# A nanobody against a DUF6894 protein

The binder covers a surface where a helix lies beside strands and their adjoining loops, on a DUF6894 domain-containing protein from Alphaproteobacteria. Structures and binding outcomes here are all computed, with nothing measured.

Target: MAHFYFHIRREETLFEDRRGGEFPDVEAVWVWAESDARAMIREGQISGPVEAWWTEICDTTGGLVATLPFVGVLN

Starting nanobody: QVQLQESGGGLVQAGDSLRLSCAASGRTSGILTMGWFRQAPGKEREFVAASGGTTVYGDSVKGRFTISRNNAKNTVYLQMNSLKPEDTAVYYCVASSLLLYQGLDAPSAYQYWGQGTQVTVSS

Structure prediction before any mutation:
């Protein structure tokens, strides 16, 4: 189990995740991040083109571990 | 659903070169990191190389192997030069839906795994 933060980025603007969560592996991280992004889109929580949005996944040191573009969760 | 198919394995002599290919099929638009692991008989899986948010090589292959991609074909390649008997293994293509910047050498970072292609290097 490791702790990750899921910040939301729109171009230059950062919406910080101060809580994060515990995850056993990258598959669990991806499942959560994809679900969160889909929910944000579905609930109208994003503005402008979806191409301008992504999740930045960071460890407890603030190091960037991965990104997930919101376009990547569309069907 | 993403399927990975490796090709290009075979029997070669020490000092030879070999190029592996891995084609992704299915819902490939979400594949952002691709790479290679290998496993010799009786050993643990070993990280070889990956290309994501950065490119990383395993210590035992640095300077000899090169990973590259053709994004239009959803294909990753592993150019293996100066092959040694120690490179004998089954080589697995791997892929992740995340664009990885760290942990590219961890098997748990990869959602999709190919069936593997055998590389045998004789002296």
């Amino acid at each position: 189990m490791a702790h990750f933060y899921f910040h939301i980025r729109r171009e230059e603007t950062l919406f910080e995740d101060r809580r994060g969560g515990e995850f056993p592996d990258v598959e669990a991280v991806w499942v959560w991040a994809e679900s969160d992004a889909r929910a944000m889109i579905r609930e109208g929580q994003i503005s402008g083109p979806v191409e301008a949005w992504w999740t930045e996944i960071c460890d407890t040191t603030g190091g960037l571990v991965a990104t997930l573009p919101f376009v990547g969760v569309l069907n | 659903q993403v399927q990975l198919q490796e090709s290009g394995g075979g029997l070669v002599q020490a000092g030879d070169s070999l190029r592996l290919s891995c084609a992704a099929s299915g819902r490939t638009s979400g594949i952002l990191t691709m790479g290679w692991f290998r496993q010799a008989p009786g050993k643990e899986r070993e990280f070889v190389a990956a290309s994501g948010g950065t490119t990383v090589y395993g210590d035992s292959v640095k300077g000899r192997f090169t990973i590259s991609r053709n994004n239009a074909k959803n294909t990753v390649y592993l150019q293996m030069n100066s092959l040694k008997p120690e490179d004998t293994a089954v080589y697995y293509c791997v892929a992740s839906s995340l664009l990885l910047y760290q942990g590219l050498d961890a098997p748990s970072a990869y959602q999709y795994w190919g069936q593997g292609t055998q590389v045998t290097v004789s002296s």

Numbering is sequential along each chain, with no antibody scheme. Each round substitutes binder residues in the reference, the best design so far.

## CDR3 along the target's strand

Problem 1. Say what Y101->T is predicted to do to the interaction.

Solution. It loosens it greatly. Y101 rests against target L64, V65 and A66 and forms a backbone hydrogen bond with V65. The variant has no reliable pose, perhaps because threonine is too small to cover this patch.

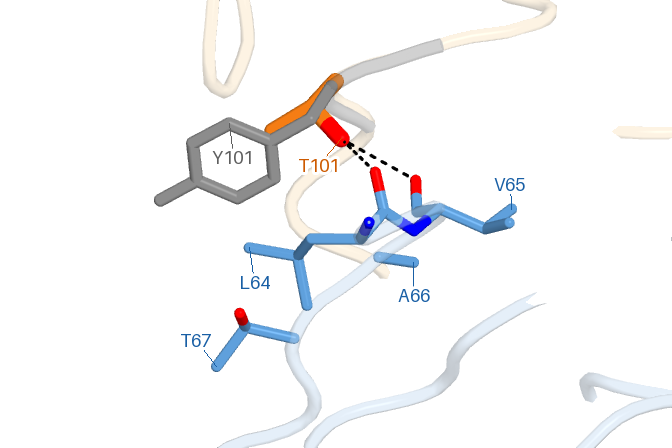
Y101->T near target L64, V65, A66 and T67, with the old side chain gray, the new orange and the target blue. Only one of the repeated predictions is pictured each time, with dashes for its possible hydrogen bonds; some don't hold up in repeat predictions, and the text doesn't count them.

Problem 2. Claim: the L99->M, S108->I variant and the reference are predicted to bind about equally. True or false?

Solution. False; the variant fares far worse. L99 makes a backbone hydrogen bond with target T67, and S108 grazes target D25, V26 and E27. No dependable pose emerges, and neither substitution can be blamed individually.

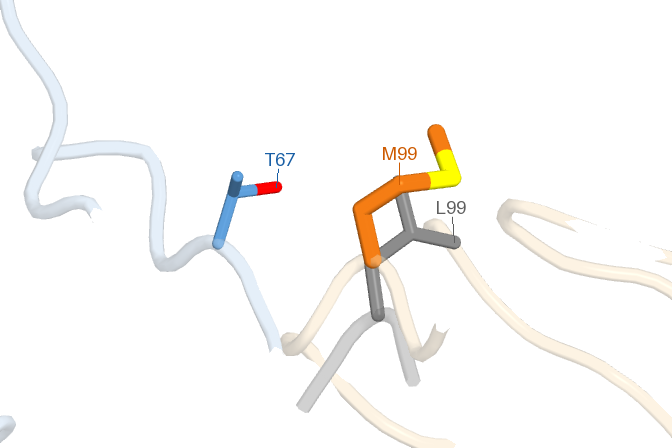
L99->M beside target T67.

Problem 3. Can the L99->V, Q111->A variant out-bind the reference in the prediction?

Solution. No, it ties, and the reference stays. V99 keeps the backbone bond to target T67, which binder Y101 now also touches. A111 gives up glutamine's hydrogen bond to target E27 and its packing against W30.

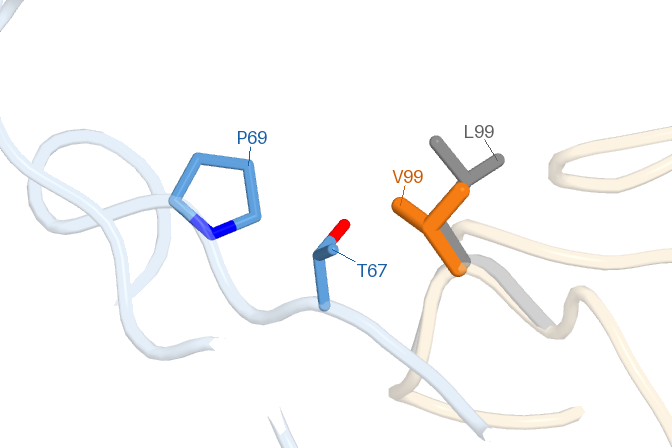
L99->V beside target T67 and P69.

## CDR3 against the target's helix

Problem 4. What do S97->D and S108->T together do to the modelled interaction?

Solution. They loosen it. S97 lies against target W30 and S108 skims target D25 to E27, but the variant's placement is uncertain. Adding negative charge near an acidic helix may contribute.

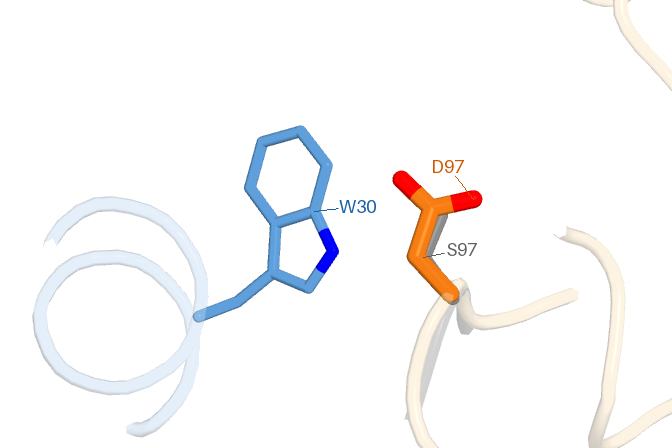
S97->D beside target W30.

Problem 5. True or false: Q111->A alone leaves predicted binding about the same.

Solution. False; the variant does worse and lacks a trustworthy pose. Alanine cannot replace glutamine's hydrogen bond to target E27 or its reach to W30. The tie in round 3 suggests that L99->V offsets this loss, though the contacts do not establish how.

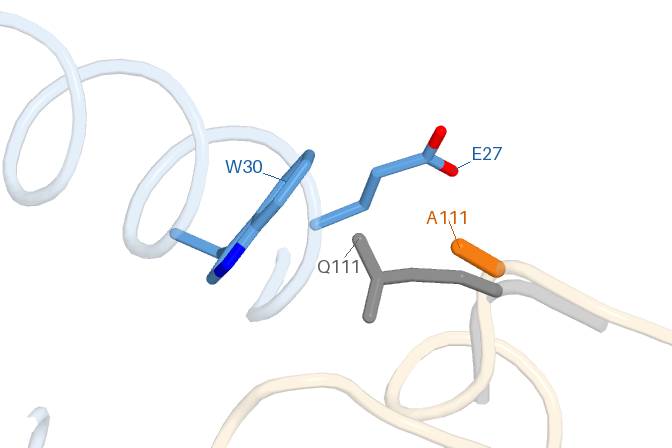
Q111->A near target E27 and W30.

Problem 6. Is the A109->D variant expected to out-bind the reference?

Solution. No, it falls far short. A109 sits against target V26, whereas the variant finds no convincing pose. Aspartate probably suits neither that nonpolar contact nor the target's neighbouring acids, D25 and E27.

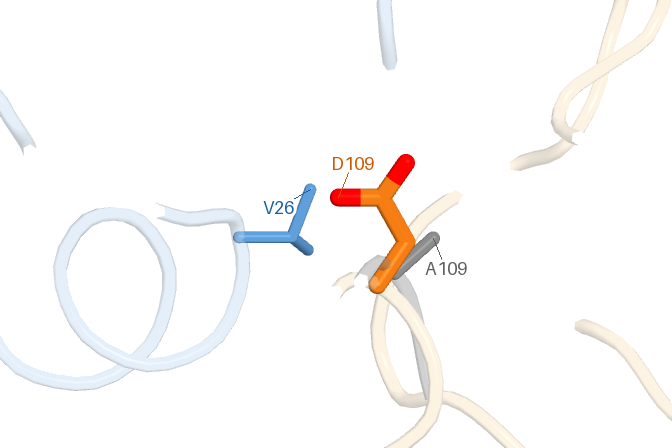
A109->D near target V26, overlaid on the reference pose.

Problem 7. Say how L98->K affects the predicted interaction.

Solution. It loosens it sharply. L98 nestles among target V26, W30, A66 and L68, between helix and strand. With lysine the pose is unreliable, plausibly because burying a charge in this hydrophobic pocket is costly.

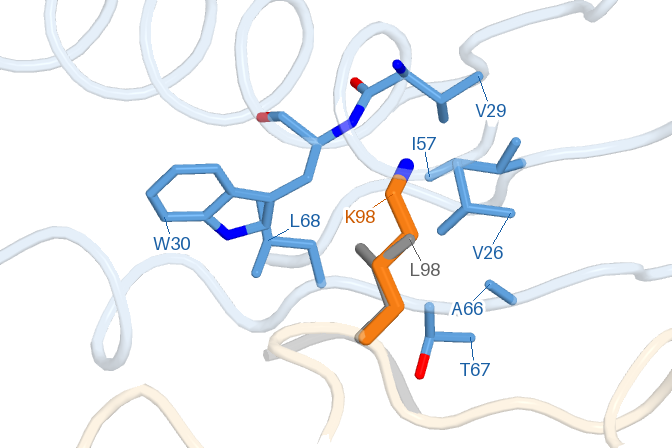
L98->K among target V26, W30, I57, A66 and L68, overlaid on the reference pose.

Problem 8. Claim: the S97->D variant and the reference bind about equally in the model. True or false?

Solution. False; the variant binds worse, even without round 4's S108->T. Aspartate touches target W30 just as serine does, so the contacts leave the loss unexplained. A charged group may be poorly accommodated there.

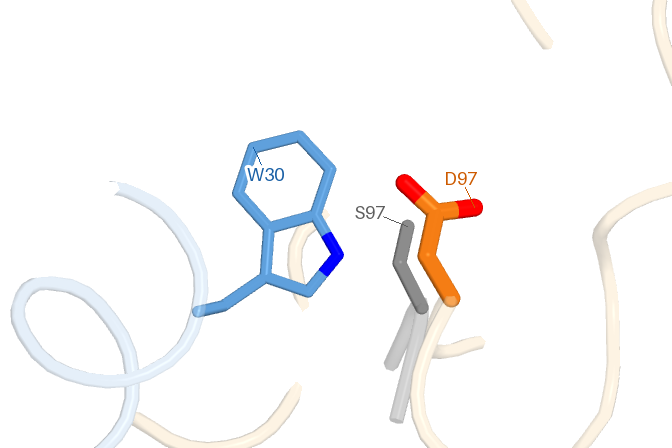
S97->D next to target W30.

## CDR3 across helix and strand

Problem 9. Can the L100->V variant beat the reference in computed binding?

Solution. Yes, and it becomes the reference. Leucine brushes target V26, V65 and A66; valine brushes only the last two. Binder L98 gains target I57, binder Y101 trades target V65 for T67, and binder Q111 leaves target W30. The benefit seems indirect: valine, branched at its beta carbon, may favor an extended loop shape.

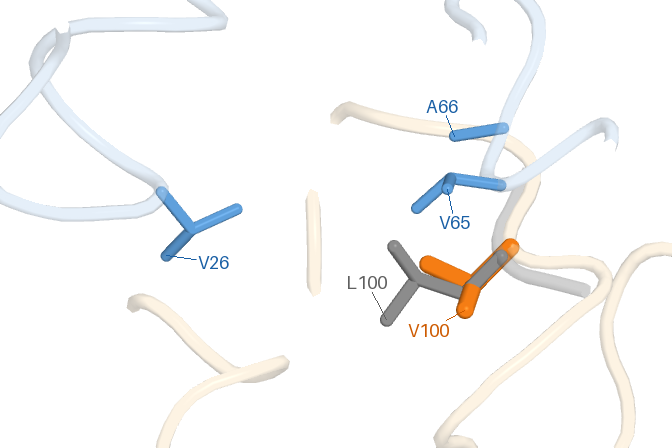
L100->V near target V26, V65 and A66.

Problem 10. What is Q102->L expected to do to the interaction?

Solution. It loosens it. Leucine retains the packing against target L64 and V65 and the backbone bond to V65, and even adds G63. The contacts offer no clear cause, though this loop edge may prefer a polar side chain.

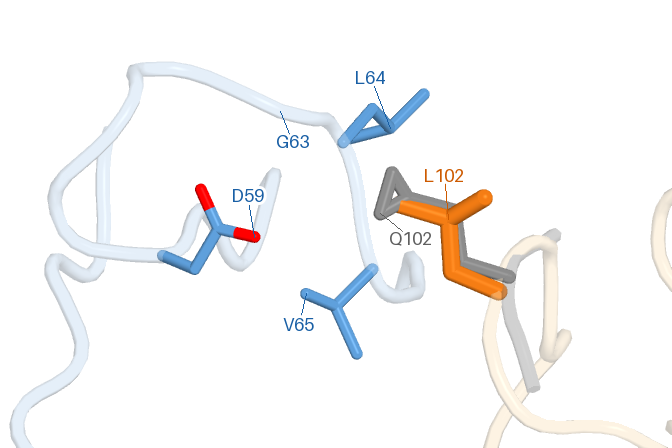
Q102->L near target D59, G63, L64 and V65.

Problem 11. True or false: the S97->K variant is predicted to bind about as well as the reference.

Solution. False; it does worse, although lysine still meets target W30. Since both charges fare poorly, the position probably prefers something small and neutral.

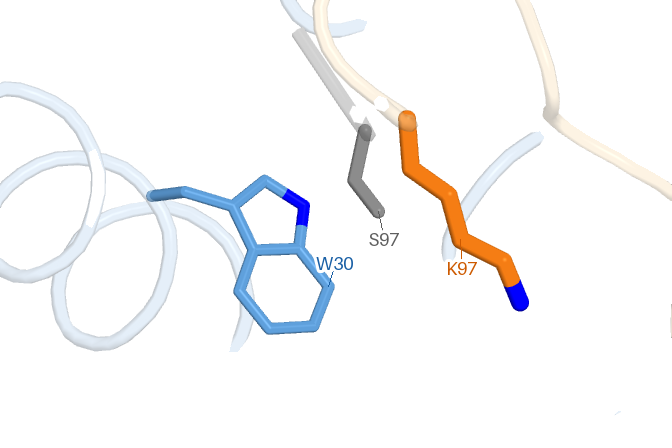
S97->K beside target W30.

Problem 12. Can the L98->F variant out-bind the reference in the model?

Solution. Yes, by a wide margin, and it is the new reference. Phenylalanine keeps target W30, I57 and A66, releases V26, and adds A33, E34 and L68. Its ring appears to fill the pocket more completely.

The neighbours shift too. Binder S97 exchanges target W30 for a hydrogen bond to E34, and binder A109 gains a backbone hydrogen bond to target W30. Binder Y101 returns from target T67 to V65, while binder Q111 loses its bond to target E27.

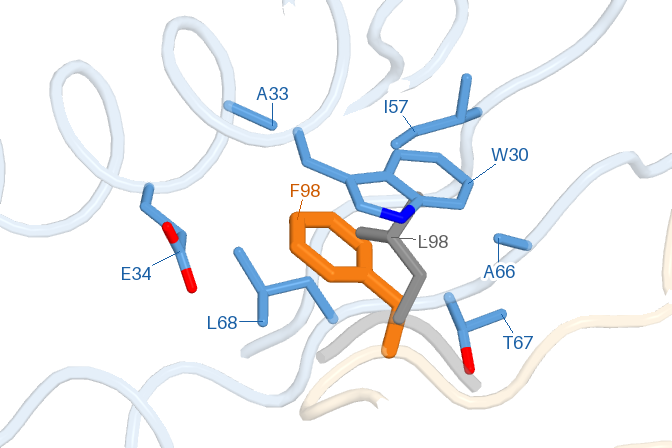
L98->F among target W30, A33, E34, I57, A66 and L68.

Problem 13. Say what V100->L now does to the predicted interaction.

Solution. It loosens it. Leucine presses on target W30, which valine only grazes, but binder A109 and Q111 lose their hold on that tryptophan. Leucine may crowd them or alter the loop's shape.

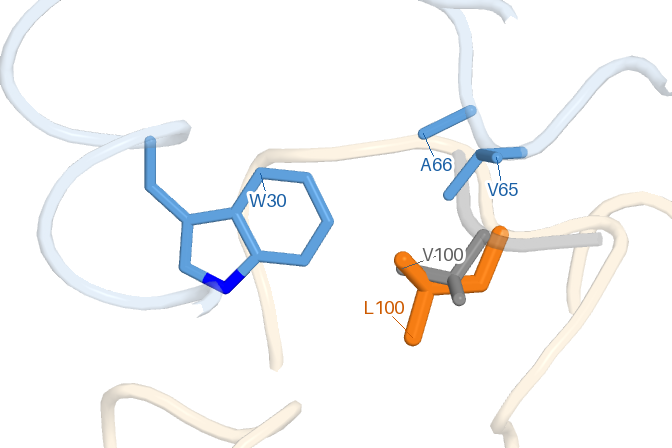
V100->L near target W30, V65 and A66.

## CDR1 and CDR3 together

Problem 14. Claim: the G30->S, G103->H variant and the reference are predicted to bind about equally. True or false?

Solution. False; the variant binds better and becomes the reference. Neither glycine has a lasting target contact, whereas binder S30 meets target G72 and binder H103 meets target V26. Binder R27 reaches target N75, binder Q102 hydrogen-bonds to target D59, and binder S108 forms a backbone bond with target E27, while binder Y101 leaves target A66. Added contact and stiffer loops may both help, but the credit belongs to the pair.

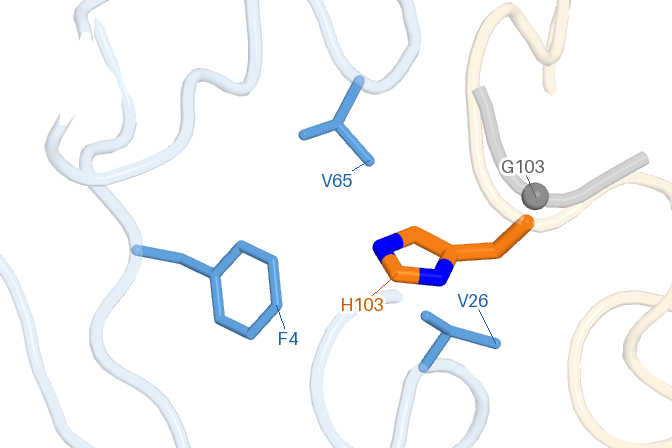
G103->H near target F4, V26 and V65.

Problem 15. Is the S30->A, V100->I variant expected to out-bind the reference?

Solution. No, it ties and is not kept. Alanine only skims target G72, and binder Q111 loses target W30. Isoleucine rests on that tryptophan as valine now does, consistent with beta branching suiting this position, although the paired substitutions could mask each other.

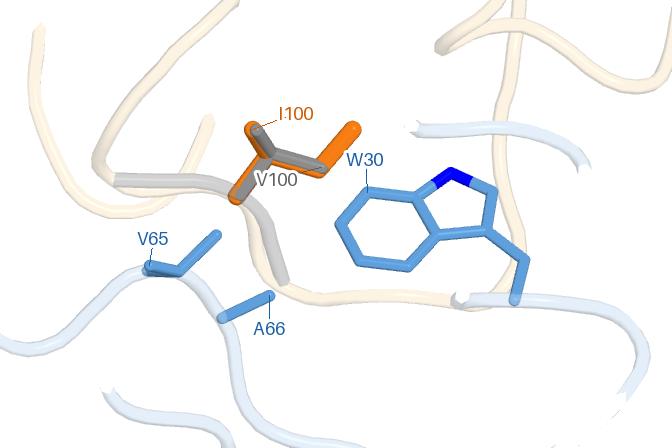
V100->I near target W30, V65 and A66.

Problem 16. What does Y101->F do to the modelled interaction?

Solution. Nothing notable; it holds, and tyrosine stays. Phenylalanine preserves the packing against target L64 and V65 and the backbone bond to V65. Taken with round 1, this suggests the ring matters more than the hydroxyl.

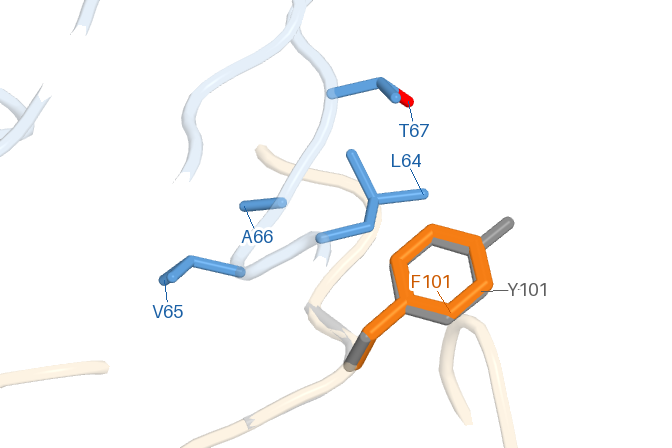
Y101->F near target L64, V65, A66 and T67.

## What the target wants

The best design comes from round 14 and carries G30->S, L98->F, L100->V and G103->H. Its modelled interface is confident, and it is predicted to bind far better than the start.

Final nanobody: QVQLQESGGGLVQAGDSLRLSCAASGRTSSILTMGWFRQAPGKEREFVAASGGTTVYGDSVKGRFTISRNNAKNTVYLQMNSLKPEDTAVYYCVASSFLVYQHLDAPSAYQYWGQGTQVTVSS

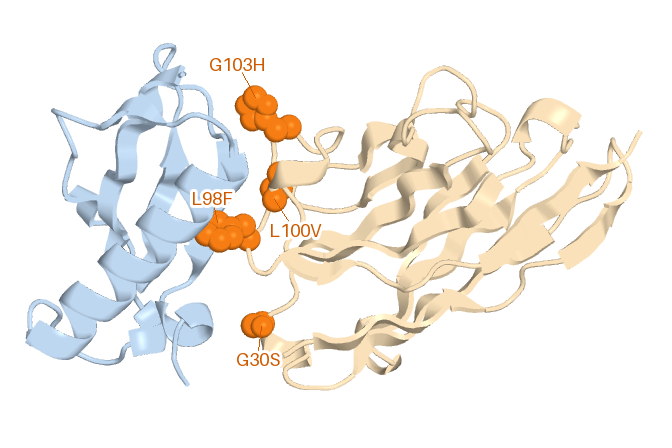
The final complex, with the target pale blue, the binder pale orange and side chains that differ from the start as orange spheres.

The predictions favor phenylalanine at binder position 98, in the pocket between target W30, I57, A66 and L68, and an aromatic ring at binder 101 over target L64 and V65. Backbone bonds from binder 99, 101 and 102 hold the target's strand at T67 and V65.

Around this core, they favor a beta-branched residue at binder 100, serine at 97 and glutamine at 111 to hydrogen-bond with target E34, and glutamine at 102 beside target D59. Serine at binder 30 and histidine at 103, as a pair, extend the contact surface.

They disfavor charge at binder 97, lysine at 98, aspartate at 109, threonine at 101, leucine at 100 or 102, and alanine at 111 on its own.